# Reshaping a Small Protein's Grip on a THUMP Domain-Containing Protein

The target is a THUMP domain-containing protein from Methanobacteriaceae.

Target sequence: MVLNKTLENTTDNLKNDVNSFDLMVTFKQGIGGSYPEKGGMNELELILKNMKSYYIKETEFYDVVTVDLTIEDAYNLIQELNKLSSKHIQKAVLIDAIVPSTMDQIINTALEVTSIKMSKKETFSIKCELRSKHLESLGEVINEIPSEVHKKLNLECVNENPDWIILIEEFGTKTAISIQHPDEIFINY

Starting binder, 64 residues: MSDDDITLRVSDDAPPEIRDRLEEYLEFARRLQEGLPSNYRYTITVEAGSYSASIEIDVSREED

This is the structural model for those sequences.
Amino acid sequence: MVLNKTLENTTDNLKNDVNSFDLMVTFKQGIGGSYPEKGGMNELELILKNMKSYYIKETEFYDVVTVDLTIEDAYNLIQELNKLSSKHIQKAVLIDAIVPSTMDQIINTALEVTSIKMSKKETFSIKCELRSKHLESLGEVINEIPSEVHKKLNLECVNENPDWIILIEEFGTKTAISIQHPDEIFINY
Amino acid sequence: MSDDDITLRVSDDAPPEIRDRLEEYLEFARRLQEGLPSNYRYTITVEAGSYSASIEIDVSREED
């Protein structure tokens, strides 16, 4: 497991001493004027209410939040969503790192996390979601990560059945980087 | 036919500024496909909803 590294980046001023991990949760944007952030927040709060300690942080996007909670509770949340699905929640995924939305920070951090989590002979695919209106500064990331991972770490990008998914989730000035097994991610559009 | 590798998901209530961003993402997607390294494939989804627009790019490597 790798999650201790993400805590070291953000945790120096925590008031509650829990082993918190950032979970990214996104909400479906409704058709016909529904309030997906309200419905999604209600569903999220319902799942979280029995958990010992959690903290929901907003982003500059109404449909994207992060949640501090224990790794066990994060996996239980993802597992519950995969079992029962959700009306309003679109994605739930553990975050390995949050970095400024720059090409160098994203590539270097993706390489670092990949080298920690993936072993030789394992395979990957990449899922990247961008929400910025200034895409040119980030476009090269999509081209460079697969070749850099292949060249520097000797790992294979594949079309189907990857061992790992490299997730790059940009939400404005910050980008979440996550490398997870496919069955440890909830995505339901 | 595929034009082919780009999927659109647009909400009926997406406001004009979000729909303008959709067009920027479509132009970006086309340029990205033109710069595609051989053996790689991009599967692209462009979404425009009530609050934001996004572009999702799945990157994989094709077998020979």

Every structure and every change in binding described here was computed by a model judging predicted interfaces; none was measured in a laboratory.

## Y51R

The first variant carried a single swap, Y51R, in a binder loop. Predicted affinity fell sharply, and the starting design remained the working design. Y51 had used its backbone to hydrogen-bond with the target's Q29, while its ring lay against Q29, P36 and Y62. With arginine there, the model no longer settled on a trustworthy binding pose, so no new contacts can be read. The swap traded an aromatic ring for a long, charged chain, and losing the ring's packing may have contributed.

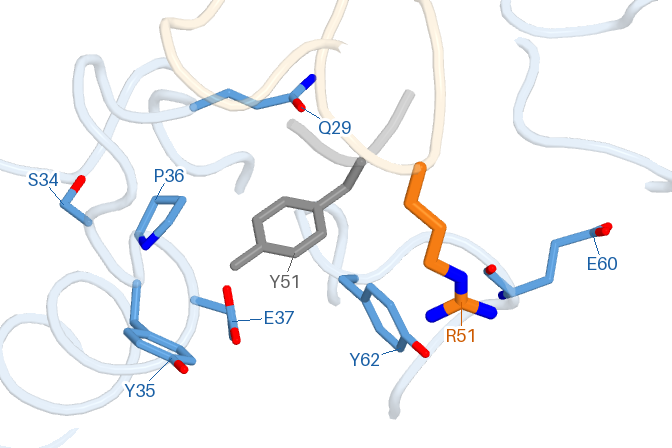
Close-up of Y51R laid onto the earlier design's pose, with the old side chain gray, the new one orange and target residues including Q29, P36, E37 and Y62 blue. Dashes in these pictures mark polar contacts in a single prediction; the text counts only contacts that most of the models share.

## D13M + Y25A + E56G

The next variant combined D13M in a loop, Y25A on the first helix and E56G on the third strand. Its predicted affinity fell, and none of the swaps was kept. The Y25 side chain had hydrogen-bonded to the backbone of target residues R131 and S132 and packed on L135; A25 scarcely reached L135. E56 had hydrogen-bonded to the target's Y189, and G56 lost that contact. M13 gained packing on G32 and G33, and binder I55 gained some on L135. The likely cost was the loss of two polar, contact-making side chains, though the variant cannot say which mattered more.

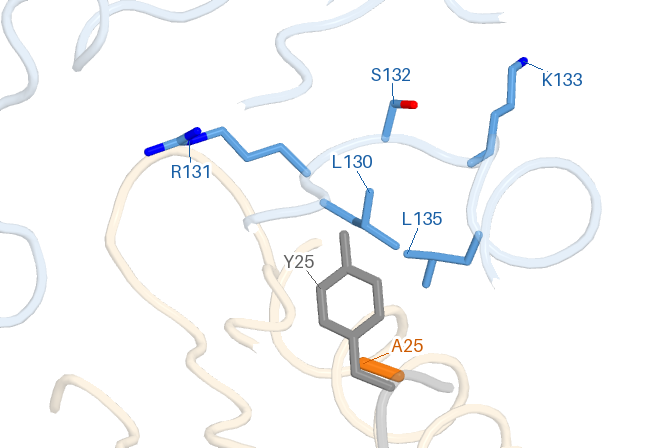
Close-up of Y25A, with target residues R131, S132 and L135 among those drawn.

## L36A

L36A altered a loop residue just after the first helix. Predicted affinity rose, and A36 was carried into the working design. Neither the leucine nor the alanine had a steady contact with the target, so the interface offers no explanation for the gain.

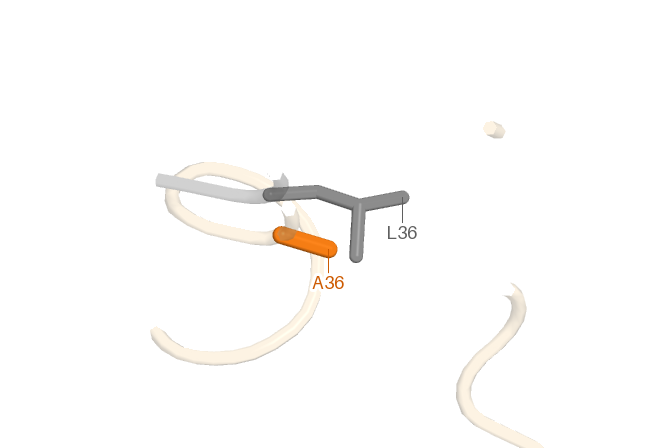
Close-up of L36A, where no target residue is close enough to be drawn.

## S60H

In S60H, a small residue on the third strand became a larger aromatic one. Predicted affinity dropped sharply, and serine stayed. S60 had rested against the target's N159. The histidine variant gave no pose the model could trust, so its contacts are unknown. Histidine's extra bulk may have been hard to fit where serine had sat.

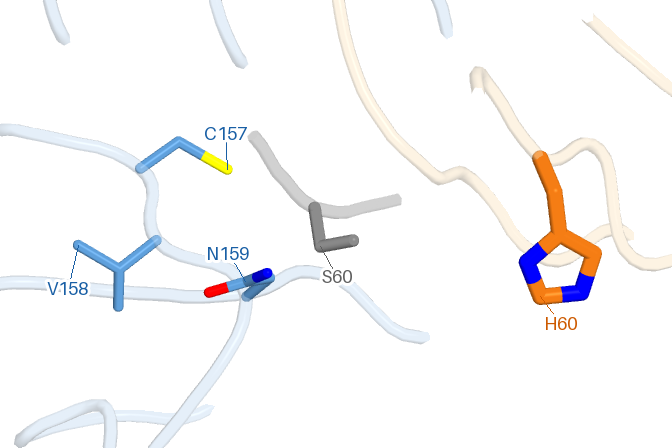
Close-up of S60H laid onto the earlier design's pose, with target residues C157, V158 and N159.

## E56R

E56R reversed the charge at a third-strand position. Predicted affinity rose, and R56 joined A36 in the working design. The old glutamate had packed on the target's E129 and Y189 and hydrogen-bonded to Y189, but its negative charge sat close to that of E129. R56 kept the packing on both residues while giving up the hydrogen bond. The binder's E47 also ceased to sit near E129 as a like charge. A plausible reading is that replacing repulsion with a positive charge was worth more than the lost hydrogen bond.

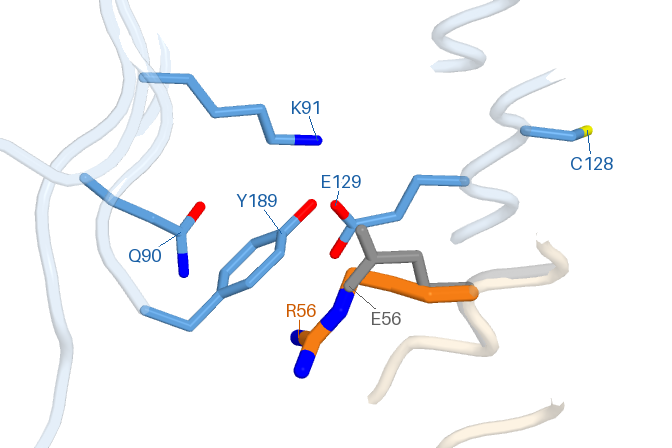
Close-up of E56R, with target residues E129 and Y189 among those drawn.

## E62L

E62L put a greasy side chain in place of a charged one in the loop after the third strand. Predicted affinity was about unchanged, and the working design kept E62. Neither residue held a steady contact with the target. Elsewhere, binder S52 lost its packing on the target's F61, with no evident penalty. With so little contact at position 62, a muted response is unsurprising.

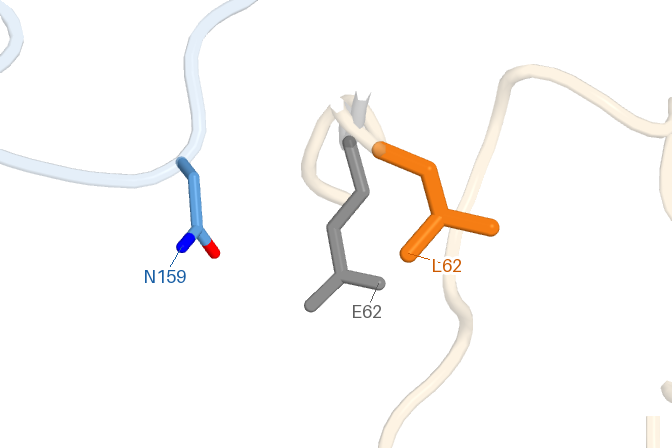
Close-up of E62L, with target residue N159 drawn.

## I57V

I57V trimmed a hydrophobic residue in the middle of the third strand. The model saw essentially no difference in affinity, and isoleucine was retained. Both residues paired through their backbones with the target's C128, and both packed on I142. Valine is only slightly smaller and just as nonpolar, which probably explains why the swap was tolerated.

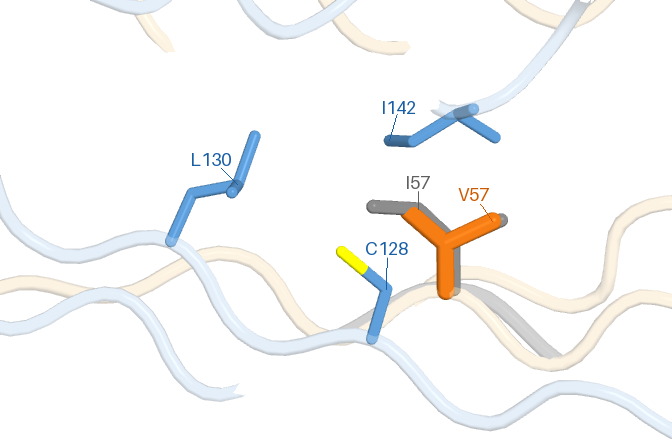
Close-up of I57V, with target residues C128, L130 and I142.

## E24L + D58Y + R61A

This variant joined E24L on the first helix to D58Y and R61A on the third strand. Predicted affinity fell steeply, and all three swaps were dropped. D58 had formed a salt bridge with the target's K127, and R61 had formed one with E156 while packing on C157 and V158. E24 had only grazed K133. In the new model the binder adopted a different pose: Y58 lay against N19, I98 and K174, L24 came near I116, and A61 touched nothing steadily. Removing two charge pairs may have loosened the original arrangement, but the swaps were not tested apart.

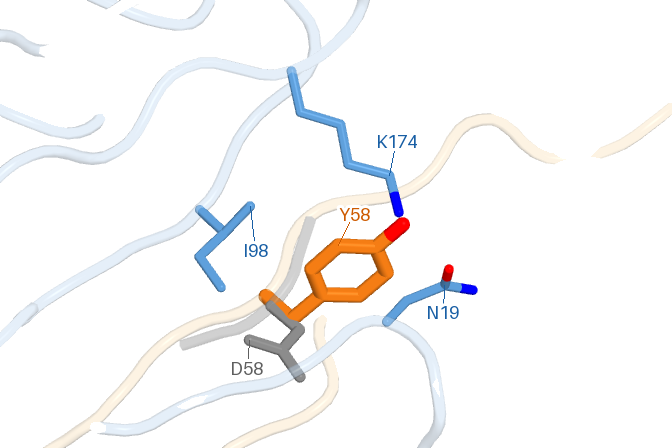
Close-up of D58Y with the old binder laid onto the new pose, showing target residues N19, I98 and K174.

## Y42F

Y42F removed one hydroxyl group from the second strand. Predicted affinity stayed about level, and the tyrosine was kept. Y42 had packed on the target's I142 and hydrogen-bonded to N143; F42 kept the packing and lost the hydrogen bond. That bond therefore seems to have contributed little by the model's reckoning, perhaps because the aromatic ring remained.

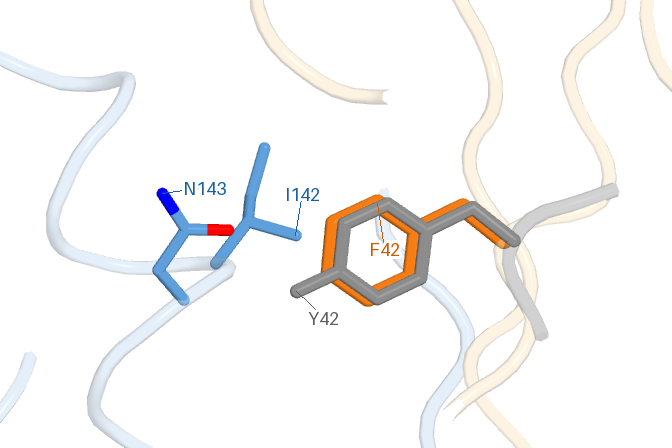
Close-up of Y42F, with target residues I142 and N143.

## Y51H

Y51H returned to the loop position of the first variant, now in a binder carrying A36 and R56. There was no real change in predicted affinity, and Y51 stayed. In this working design, Y51 packed on the target's Q29, Y35, P36, E37 and Y62 and made a backbone hydrogen bond to Q29. H51 held on only to Y35 and Y62. Keeping an aromatic ring beside those two tyrosines may have offset the other losses.

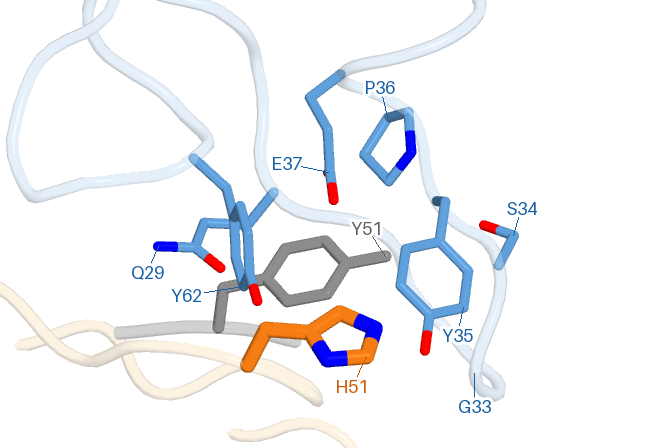
Close-up of Y51H, with target residues including Q29, Y35, E37 and Y62.

## Y51D + I55L + D58E

Here Y51D in the loop came with two milder swaps on the third strand, I55L and D58E. Predicted affinity fell sharply, and the working design was left as it was. L55 kept both its backbone pairing and its packing with the target's L130, and E58 kept the salt bridge with K127. D51, however, retained only the packing on Y62 and placed a negative charge near E37. Binder residues S52 and S60 also lost contacts, while D13, E24 and Y42 gained some. Repulsion between D51 and E37 is the most natural suspect, though the three swaps were never separated.

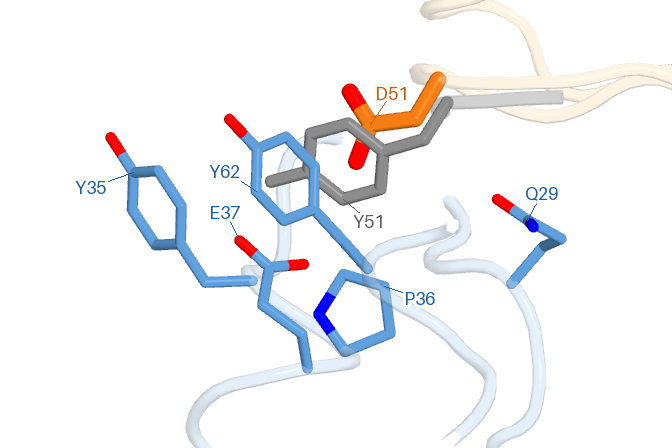
Close-up of Y51D, with target residues including Q29, E37 and Y62.

## Y40F + Y51R + V59I

This variant paired Y40F on the second strand and V59I on the third with a second try of Y51R. Predicted affinity rose, and all three swaps entered the working design. F40 packed on the target's P146 and C157 just as Y40 had. R51 gave up the backbone hydrogen bond to Q29 but formed a salt bridge with E37 and packed on Y35, E37 and Y62. I59 kept its backbone pairing and packing with I126 and reached P146 as well. Binder R61 gained backbone pairing with V158, whereas Y42 and I57 lost their packing on I142.

Opposite charges at R51 and E37 and a larger nonpolar side chain at 59 both look favorable, but the credit belongs to the set. Y51R alone had fared badly in the starting design, and the contacts do not show why this setting differed.

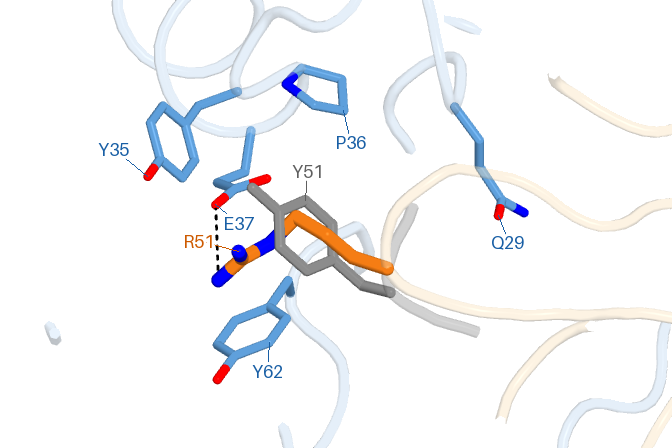
Close-up of Y51R in the combined variant, with target residues including Y35, E37 and Y62.

## S11Y

S11Y placed a large aromatic residue in a loop near the target's glycine-rich stretch. Predicted affinity hardly moved, and serine was retained. S11 had only skimmed G30, whereas Y11 packed on Q29 and G30. Binder residues S50 and R51 also gained backbone hydrogen bonds to Q29. More contact did not mean better predicted binding here, and the contacts do not say why.

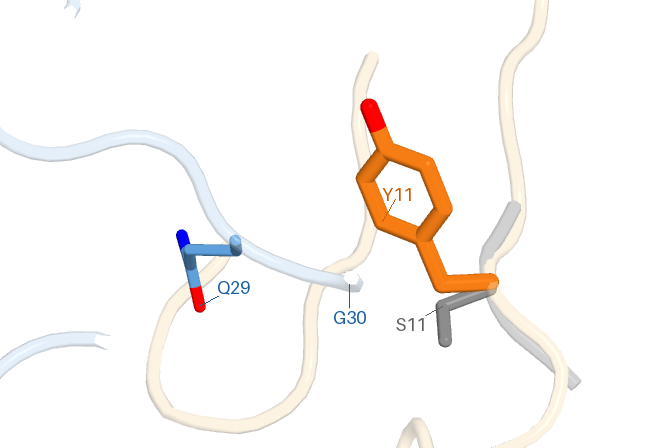
Close-up of S11Y, with target residues Q29 and G30.

## R21H + E47D + S60T

This variant brought together R21H on the first helix, E47D on the second strand and S60T on the third. Predicted affinity came out about the same, and the working design was unchanged. The R21 side chain had hydrogen-bonded to the backbone of the target's R131 and packed on K133; H21 held no steady contact. E47 had been marginal, and D47 touched nothing steadily. T60 kept the serine's packing on N159. Other binder contacts shifted both ways: Y25 lost its hydrogen bond to R131, while E63 gained packing on N159. These gains and losses may have balanced, but the contacts cannot prove it.

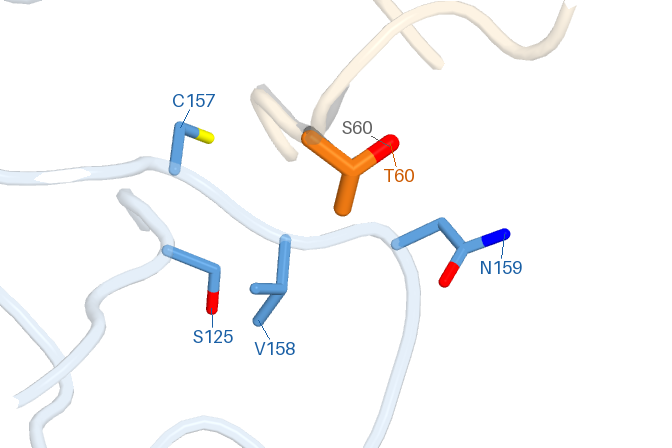
Close-up of S60T in the combined variant, with target residues including V158 and N159.

## S52G

S52G removed a small polar side chain from the loop before the third strand. The model predicted no appreciable change in affinity, and S52 remained. The serine had hydrogen-bonded to the target's Q29; the glycine's backbone instead hydrogen-bonded to Y62. One polar contact replaced another, a reasonable explanation for the level result.

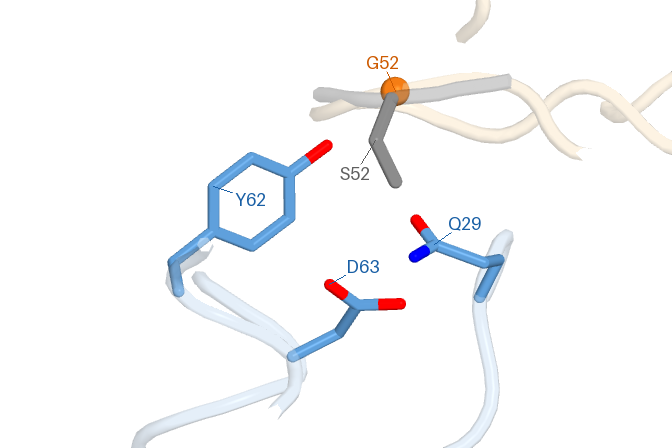
Close-up of S52G, with target residues Q29, Y62 and D63.

## S11P + S52G + I59A

S11P and S52G, both in loops, were now joined by I59A on the third strand. Predicted affinity fell steeply, and none of the three was adopted. A59 kept the backbone pairing with the target's I126 but lost the side-chain packing on I126 and P146, touching I142 instead. P11 packed on the target's I31, and G52 made only faint contact with Q29 and Y62. R51 also lost its packing on E37, despite new contacts elsewhere, including a salt bridge from binder R31 to E136. Since S52G alone had been neutral, the shrunken side chain at 59 is a leading suspect, but S11P or the combination could also be responsible.

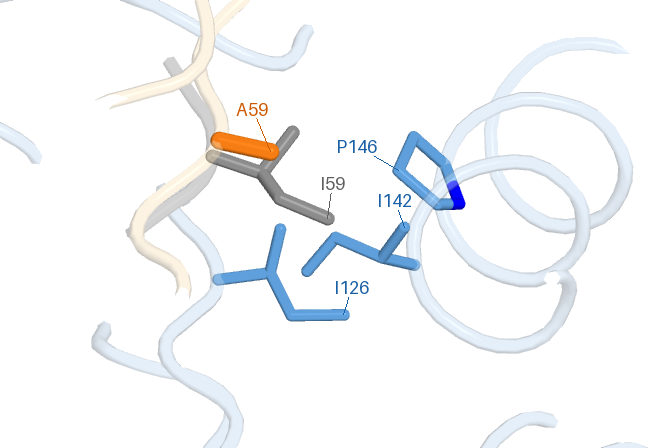
Close-up of I59A, with target residues I126, I142 and P146.

## S60T

S60T was then tried by itself. Predicted affinity was again about the same, and serine stayed in the working design. Both residues packed on the target's N159. Threonine is only modestly larger than serine and likewise carries a hydroxyl, which probably made the exchange easy to accommodate.

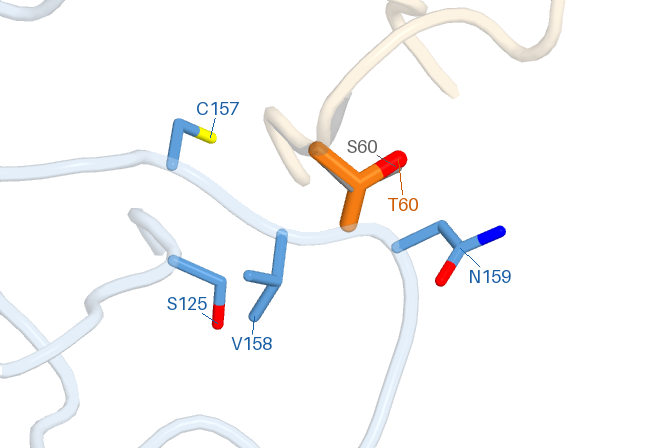
Close-up of S60T on its own, with target residues including V158 and N159.

## The final design

The best design overall was the one carrying L36A, E56R, Y40F, Y51R and V59I. Its predicted affinity was far higher than the starting design's, and its modelled interface was confident.

Final binder: MSDDDITLRVSDDAPPEIRDRLEEYLEFARRLQEGAPSNFRYTITVEAGSRSASIRIDISREED

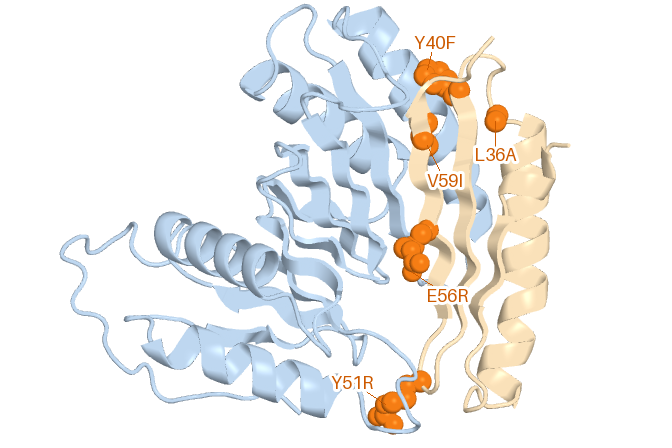
The whole final complex, with the target pale blue, the binder pale orange and the side chains that differ from the start shown as orange spheres.

## What this target wants from a binder

The predictions favor a third strand that pairs with the target's exposed strand, through binder positions 55, 57 and 59 opposite L130, C128 and I126. These positions suit nonpolar side chains. Valine served as well as isoleucine at 57. At 59, isoleucine arrived in a successful set and alanine in a failed one, which hints that size matters there.

Charge should complement the target. Arginine at 56 suits the surroundings of E129 better than glutamate does. An acid at 58 can pair with K127, and R61 can reach the backbone of V158; losing both side chains accompanied a collapse in predicted affinity, though E24L changed too. At 51, arginine can pair with E37, but its benefit appeared only in the later, combined variant. Histidine was neutral there, and aspartate belonged to a group that failed.

On the first helix, Y25 offers both a hydrogen bond and packing near R131, S132 and L135, and it seems worth keeping, although its removal was tested only alongside other swaps. F28 and L32 add nonpolar contact with L135, G139 and I142. On the second strand, an aromatic residue suits position 40, against P146 and C157, and position 42, beside N143, where the hydroxyl appears dispensable.

Position 60, against N159, favors something small: serine and threonine were equivalent, while histidine fared much worse. The predictions advise against bulk there, against negative charge near E37 or E129, and against counting contacts as proof of gain. S11Y added contacts without benefit, while L36A helped without touching the target at all.